Side-chain swaps in a minibinder against a FAS1-like dehydratase domain

The starting design is an 89-residue minibinder that lays its fourth strand along a strand of the target, a FAS1-like dehydratase domain-containing protein from Actinomycetes, and rests its helix on a neighbouring surface. All structures and binding outcomes described here are a model's predictions, not measurements.

Target sequence: MALNVACVGKSYPPSEPYEVGREKIWEFANAIRDPNPVYRDPEAARAHGHPDVIAPPSFPMVISLEAERQVVYDPELGARDQVRFVHREQRFAYRRPIRAGDVLTVTVSIAAIDIIGDNDVITFESRIDAGGDEHVCTAKSTFVMFDPERKGEPAP

Starting binder sequence: MKKTKSKEVTSKKGNRYRVELIYERKGNIVDVSLLVFRIFDDGEEQEVFFIFIRALADGPLEDLRLIAEMLLEAVKKEISFLYPIRYVN

Co-folded model of the target and the binder:
């Protein structure tokens, strides 16, 4: 099965706003075992010039992937229900750190659809904005589409 | 400045992986790359995952390496970054 390449360049409406709370930042920093006080102590963050605790650099992965997951349900794209997407590549480019108090929206577009071997490969580009118009980060996520009925072939 | 660190990990399924971290500081910009290679029984390697972060440098090098080491441990525990199209909650 092949994804609809005519969808390359298609852009989707911005996500619902996501408010970044200190508690979510603490949870993420603890899960990755990063002890840096800028993720936990507002005074430490202010000493480094930030208005509040900041999120670790990999923090937006969950936000962008959730927004991208919604795009995968677009019937025009033609993805089958049974196939699996394997996350192959992730890129983030920051204009500034994400911080507590940010209200983020994610705008997804389809940057590329390729075929590598027998598999479709899709790349999403996500623009992450704070307050509706301040660009904070651009994320790019690349997924390889696998047919779960192919036996004996190892997943990546 | 550029630093590279590599570590072999084994998944819960018993599959072998090599995880490579590349840290590069270019003035105010830090690039961090994490590459995951599957190692097959014949020693052949295939790149199976890549994450790249470009950010402003405002902390010590050790902090960024600590983040990368914790991403390595997360990869060991969550070796597949699978997000099925029919992702159910």
């Amino acid at each position: 099965m092949a994804l609809n390449v005519a969808c390359v360049g298609k852009s989707y409406p911005p996500s619902e706003p996501y408010e970044v709370g200190r508690e979510k930042i603490w949870e993420f920093a603890n899960a990755i075992r990063d002890p840096n006080p800028v993720y936990r102590d507002p005074e430490a963050a202010r000493a480094h010039g930030h208005p509040d605790v900041i999120a670790p650099p990999s923090f937006p992965m969950v936000i962008s992937l959730e927004a991208e997951r919604q795009v995968v349900y677009d019937p025009e794209l033609g993805a089958r229900d049974q196939v699996r997407f394997v996350h192959r590549e992730q890129r983030f480019a920051y204009r500034r750190p994400i911080r507590a108090g940010d209200v983020l929206t994610v705008t997804v577009s389809i940057a590329a659809i390729d075929i590598i071997g027998d598999n479709d490969v899709i790349t999403f580009e996500s623009r992450i904005d704070a307050g509706g118009d301040e660009h904070v980060c651009t994320a790019k996520s690349t997924f390889v589409m696998f047919d779960p009925e192919r036996k004996g072939e190892p997943a990546p | 400045m550029k630093k590279t660190k590599s570590k072999e990990v084994t998944s819960k399924k018993g599959n072998r992986y090599r995880v490579e971290l590349i840290y590069e500081r270019k003035g105010n910009i830090v690039d961090v790359s994490l590459l995951v290679f599957r190692i097959f029984d014949d020693g052949e390697e295939q790149e199976v995952f890549f994450i790249f972060i470009r950010a402003l440098a405002d902390g010590p090098l050790e902090d960024l390496r600590l983040i990368a080491e914790m991403l390595l441990e997360a990869v060991k525990k969550e070796i597949s970054f699978l997000y099925p199209i029919r992702y159910v909650n």

Binder residues Phe50, Phe52 and Arg54 form backbone hydrogen bonds along the target's Arg88, Gln90, Phe92 and Tyr94. Between them, binder Ile51 and Ile53 lean on target Phe92. On the binder's helix, Leu66, Ile67 and Met70 meet the target's Pro35, Pro57 and Ile32, respectively. Each candidate is made from the running best and compared with it.

The first candidate, V48L+F81Y, underperforms in silico. Binder Val48, on the strand, touches target Pro156, whereas Leu48 hydrogen bonds to the backbone at target Arg88 in a shifted pose that loses the salt bridge from binder Glu47 to that arginine. Loop position 81 has no lasting target contact with either ring. The lost charge pair may matter, but the swaps cannot be judged separately.

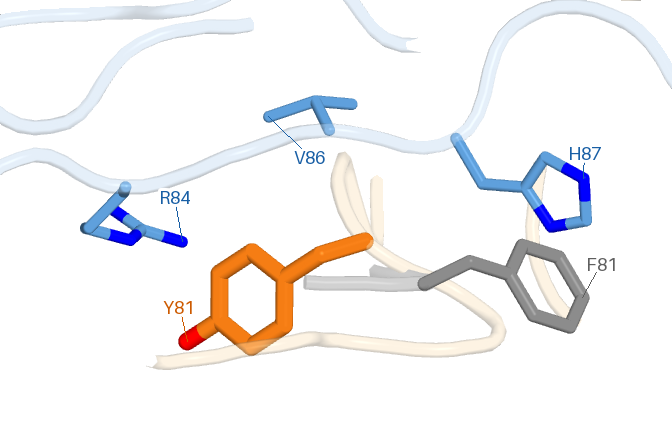
F81Y near target Arg84, Val86 and His87, with the old side chain in gray, the new one in orange and target residues in blue. Dashes in these pictures mark polar contacts in a single prediction; only those that persist from model to model count as bonds in the text.

F52Y comes out behind in the prediction. Binder Phe52 pairs its backbone with target Gln90 and Phe92 and lays its ring against Arg91. With tyrosine, the model cannot place the binder reliably. The contacts do not explain why one added hydroxyl has this effect in this setting.

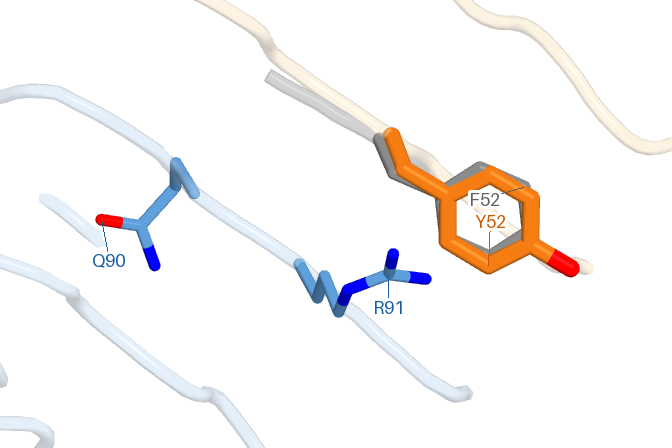
F52Y beside target Gln90 and Arg91.

With I53W+M70I, predicted affinity is far lower, and the binder's position becomes uncertain. Strand residue Ile53 sits among the target's Pro57, Phe92 and Tyr94, while helix residue Met70 covers target Ile32 and Arg33. Tryptophan may be too bulky for the first site, and branched isoleucine may lack methionine's reach at the second. Either could be responsible.

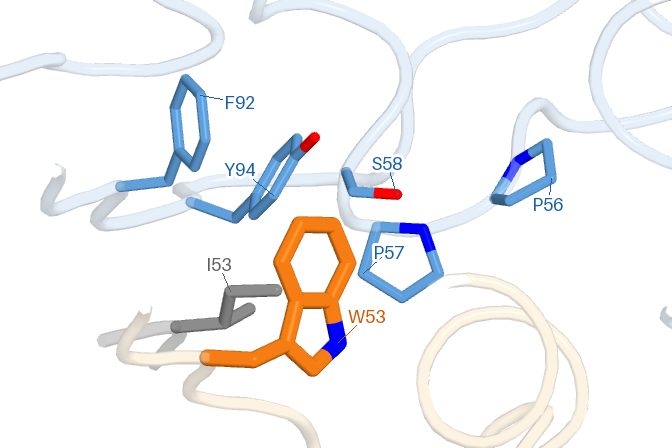
I53W, laid onto the earlier design's pose, among target Pro57, Phe92 and Tyr94.

The modelled interface improves greatly with I51L+L66H. Binder Leu51 keeps the isoleucine's contacts with target Gln90 and Phe92. On the helix, His66 retains the leucine's contact with target Pro35 and adds Asp34, and the pose shifts. A polar ring plausibly suits this partly charged loop, although the gain belongs to the pair. Both swaps enter the running best.

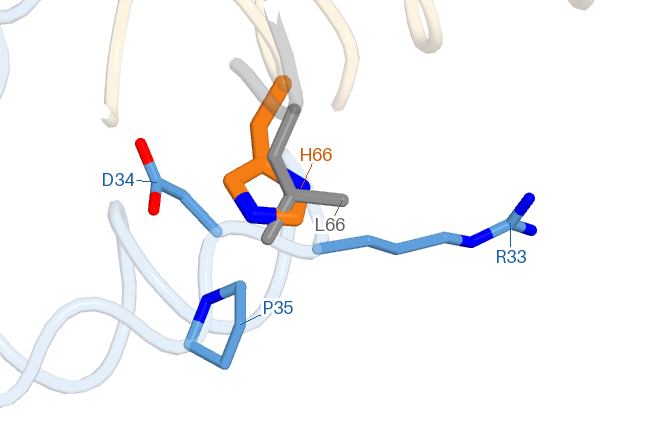
L66H against target Arg33, Asp34 and Pro35.

V48I+R54Y ranks far worse. These swaps lie toward opposite ends of the binder's pairing strand, where Val48 now hydrogen bonds to the backbone at target Arg88 and Arg54 pairs with target Phe92 and Tyr94. The candidate has no dependable placement. Both new residues can make backbone bonds in principle, so the side chains are the likelier problem, though which one is unclear.

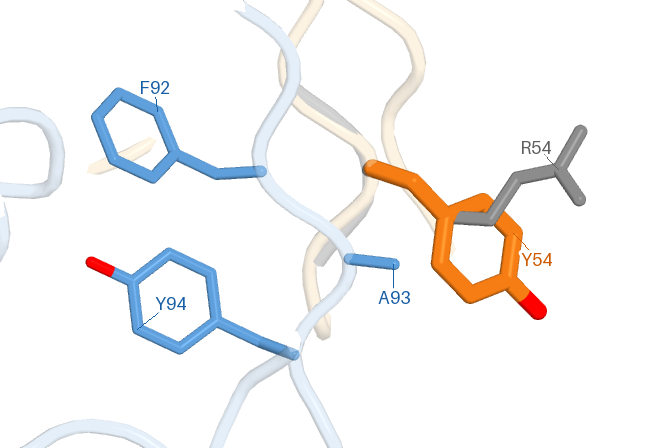
R54Y beside target Phe92, Ala93 and Tyr94.

I53G+R54M also falls far behind in the prediction, with no settled binding mode. Glycine removes the binder side chain that rests on target Pro57 and tends to loosen a strand. Methionine removes the charge from the adjacent position, which pairs with target Phe92 and Tyr94. Losing the hydrophobic contact is a reasonable explanation, but it is not tested alone.

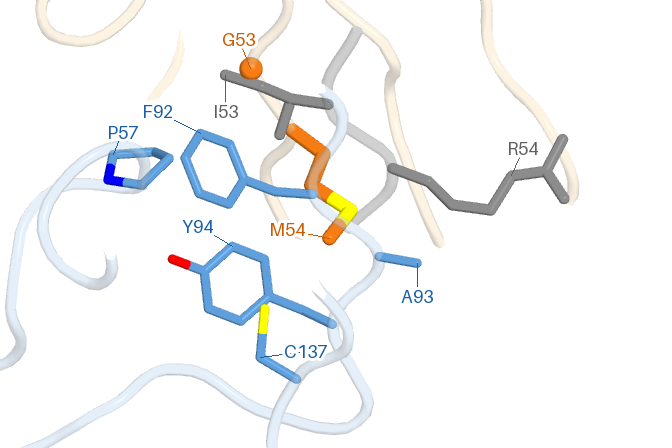
I53G+R54M, laid onto the earlier design's pose, near target Pro57, Phe92, Ala93 and Tyr94.

F52P underperforms by a wide margin in silico. Binder Phe52 lies in the middle of the pairing, bonded to target Gln90 and Phe92. Proline has no amide hydrogen to donate and fits poorly within a sheet, which probably explains why the model finds no convincing arrangement.

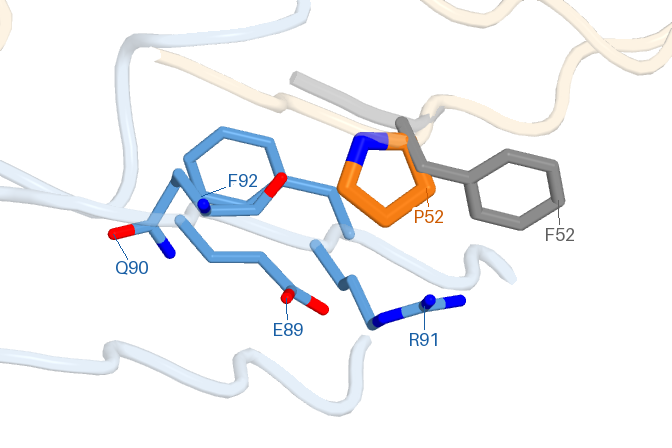
F52P, laid onto the earlier design's pose, opposite target Glu89 to Phe92.

Predicted affinity is lower with F49M. The ring of binder Phe49, on the strand, lies against both His87 and Arg88 of the target, whereas methionine keeps only Arg88. A broad aromatic face seems to span the two better than a narrow, flexible chain.

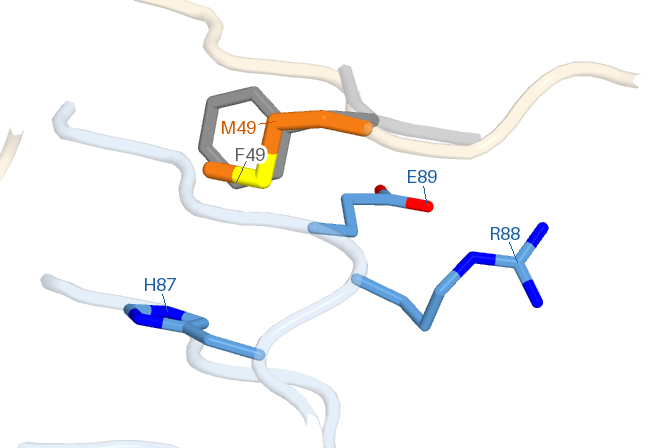
F49M beside target His87, Arg88 and Glu89.

The modelled interface deteriorates sharply with F49H+L51D, and the binder cannot be located with confidence. Histidine puts a smaller, polar ring where binder Phe49 meets target His87 and Arg88. Aspartate puts a charge where binder Leu51 meets target Gln90 and Phe92. Shielding a carboxylate from water beside an aromatic ring is usually costly, though both swaps may contribute.

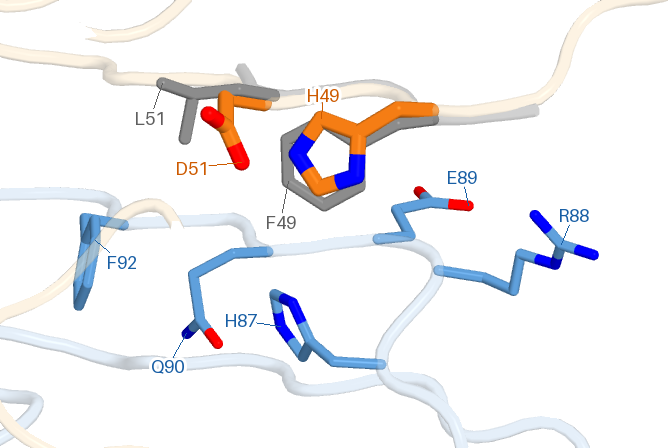
F49H+L51D facing target His87, Arg88, Gln90 and Phe92.

N89I leaves the ranking essentially unchanged. Asn89, the binder's last residue, has no persistent contact with the target, and isoleucine only grazes target Lys24. The position appears too peripheral for this swap to matter, and it is not kept.

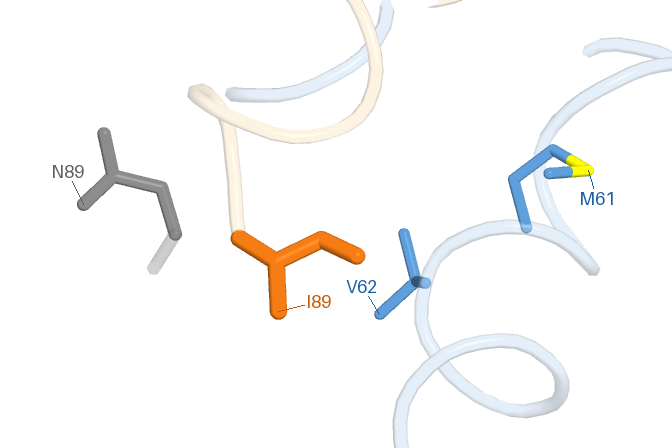
N89I with target Met61 and Val62.

R54P+P60A ranks far worse. Binder Pro54 touches target Tyr94 and Arg95 but loses the arginine's backbone bonds to Phe92 and Tyr94. In the helix, Pro60 rests on target Tyr39 and Ile54, whereas alanine only brushes target His48. The strand also slips: binder Val48 now pairs with target Gln90, and binder Phe49 and Phe50 lose their hold on target Arg88. This resembles a change of register provoked by proline, although the alanine may share the blame.

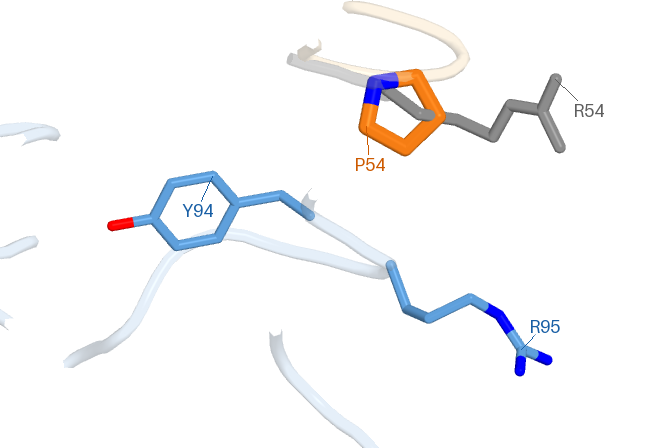
R54P beside target Tyr94 and Arg95, with the old binder laid onto the new pose.

D63H outperforms the running best in silico. Binder Asp63, on the helix, makes only glancing contact with target Asp34 and Asn36. Histidine settles against the target's Ile32, Pro56, Pro57 and Ser58, and hydrogen bonds to Asp34 and to both the side chain and backbone of Ser58. As the pose adjusts, binder His66 gains a hydrogen bond to the backbone of target Arg33. The imidazole appears to suit a recess with both nonpolar walls and polar partners, and it removes a negative charge near Asp34. The swap is carried forward.

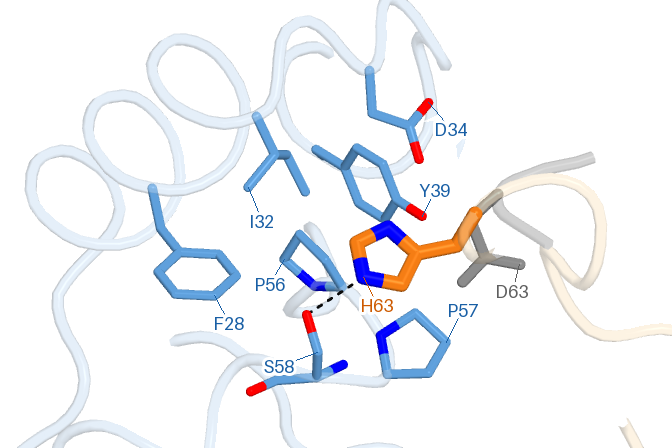
D63H among target Ile32, Asp34, Pro56, Pro57 and Ser58.

With R54E+I67T, the candidate comes out far behind in the prediction. Binder Glu54 preserves the backbone bonds to target Phe92 and Tyr94 but lacks the arginine's contact with Ala93. On the helix, Thr67 gives up the isoleucine's light touch on target Ser58. The pose moves, drawing binder Pro60 away from target Tyr39 and Ile54, and binder His63 away from target Ile32. Intact backbone pairing is evidently not enough.

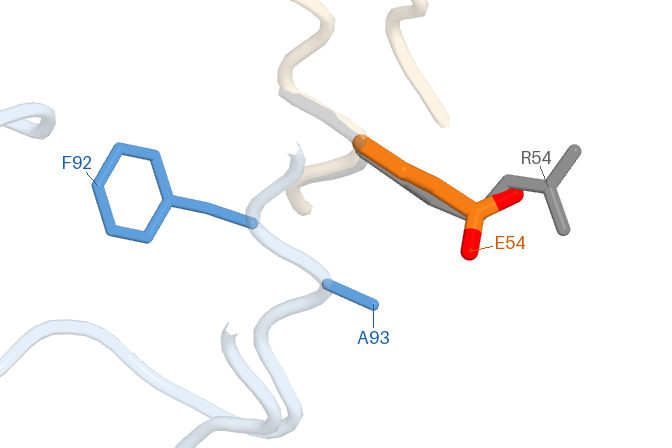
R54E beside target Phe92 and Ala93.

Predicted affinity drops steeply with F49V+L51P, which yields no trustworthy pose. Valine is probably too short to cover target His87 and Arg88 as binder Phe49 does. Proline replaces the binder leucine lying against target Gln90 and Phe92 and is likely to distort the strand. Their separate costs are unknown.

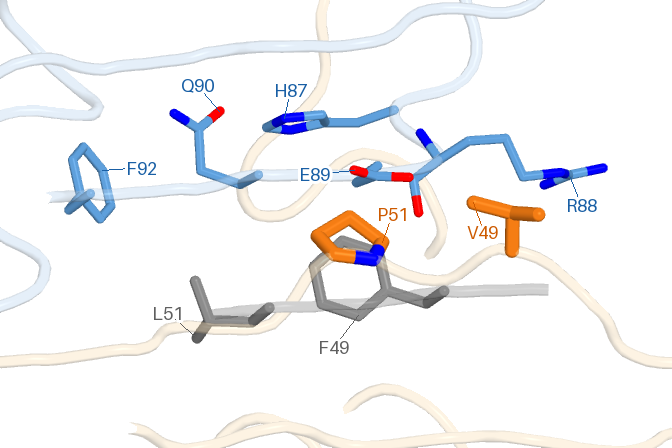
F49V+L51P, laid onto the earlier design's pose, along target His87 to Phe92.

V48Q ranks about level with the running best. Valine and glutamine at this binder strand position both just skim target His87 and Arg88. In the shifted pose, binder His66 leans on target Arg33 while binder Pro60 leaves target Tyr39 and Ile54. Position 48 seems to tolerate a polar side chain, but valine stays.

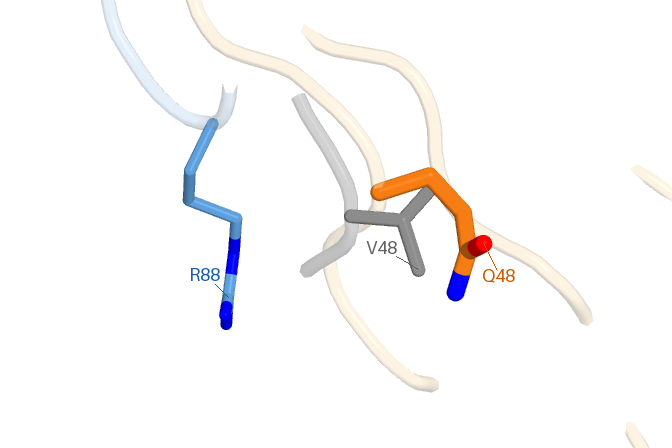
V48Q beside target Arg88.

I67T on its own ranks worse. Binder Ile67 has only slight contact with target Ser58, and threonine has equally slight contact with Pro57 and Ser58. The helix nevertheless moves: binder His63 exchanges target Ile32 for Tyr39, and binder Pro60 loses its contacts with target Tyr39 and Ile54. Isoleucine may therefore help to seat the helix. The larger drop with R54E+I67T suggests that the glutamate carries an additional cost.

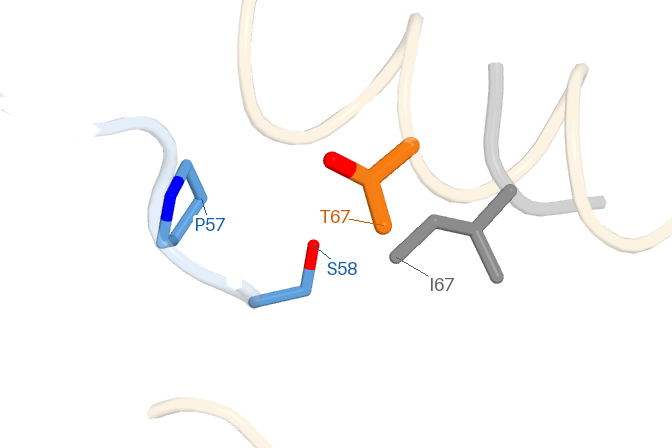
I67T near target Pro57 and Ser58.

S80V+V88L makes no appreciable difference to predicted affinity. Binder loop position 80 has no regular target contact before or after. Unlike the valine, binder Leu88 reaches target Val144 and Phe146 and forms a backbone hydrogen bond with Asn119, but the shifted pose loses the salt bridge between binder Glu73 and target Arg33. Gain and loss may cancel, and neither swap is retained.

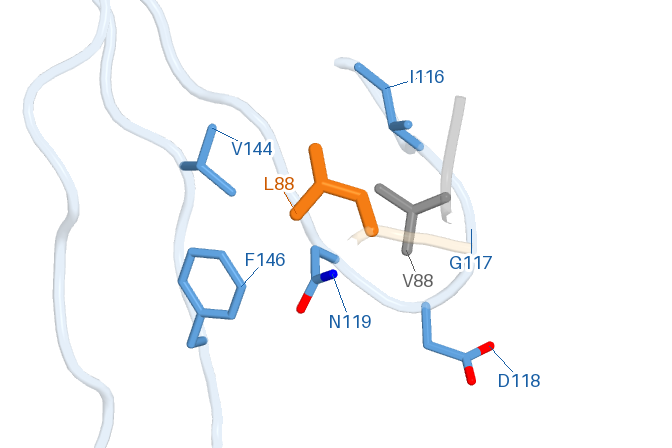
V88L near target Asn119, Val144 and Phe146.

F50L+F52Y comes out ahead in the prediction. Both binder strand positions keep their backbone bonds. Leu50 still contacts target Glu89 but drops the phenylalanine's contact with Arg91, while Tyr52 lies against Arg91 as Phe52 does. The pose shifts, bringing binder Met70 onto target Ala31 and taking binder Pro60 off target Tyr39 and Ile54. F52Y alone underperforms in the starting design, so its effect seems to depend on context. The smaller Leu50 may leave room for tyrosine, but the intervening swaps could also matter. Both swaps are kept.

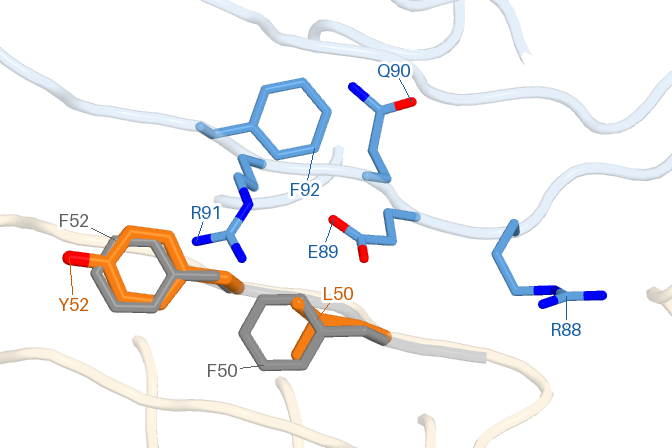
F50L+F52Y along target Arg88 to Phe92.

This candidate is the best overall. It carries F50L+I51L+F52Y+D63H+L66H, ranks far better than the starting design and has a confidently predicted interface.

Final binder sequence: MKKTKSKEVTSKKGNRYRVELIYERKGNIVDVSLLVFRIFDDGEEQEVFLLYIRALADGPLEHLRHIAEMLLEAVKKEISFLYPIRYVN

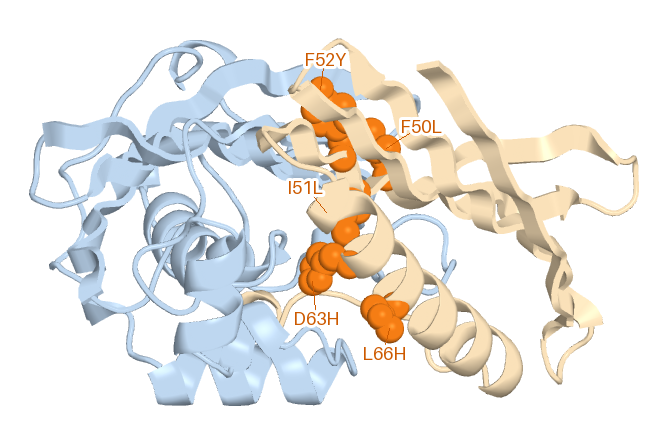
The final complex, with the target in pale blue, the binder in pale orange and the side chains that differ from the start as orange spheres.

For this target, the predictions favor an unbroken binder strand paired with the target's Arg88 to Tyr94. That strand does best with phenylalanine at 49 against target His87 and Arg88, aliphatic side chains at 51 and 53 against target Phe92 and Pro57, and arginine retained at 54. Tyrosine at 52 is favored in the company of leucine at 50. On the binder's helix, the predictions favor histidine at 63 to hydrogen bond with target Asp34 and Ser58, histidine at 66 beside target Arg33 to Pro35, isoleucine at 67, and methionine retained at 70 over target Ala31 to Arg33.

They disfavor proline in the pairing strand, methionine at 49 and threonine at 67. Candidates with a charge at 51, glycine or tryptophan at 53, or any tested replacement at 54 also rank poorly, although those swaps appear only in pairs. The swaps tried in the binder's terminal loop bring no predicted gain.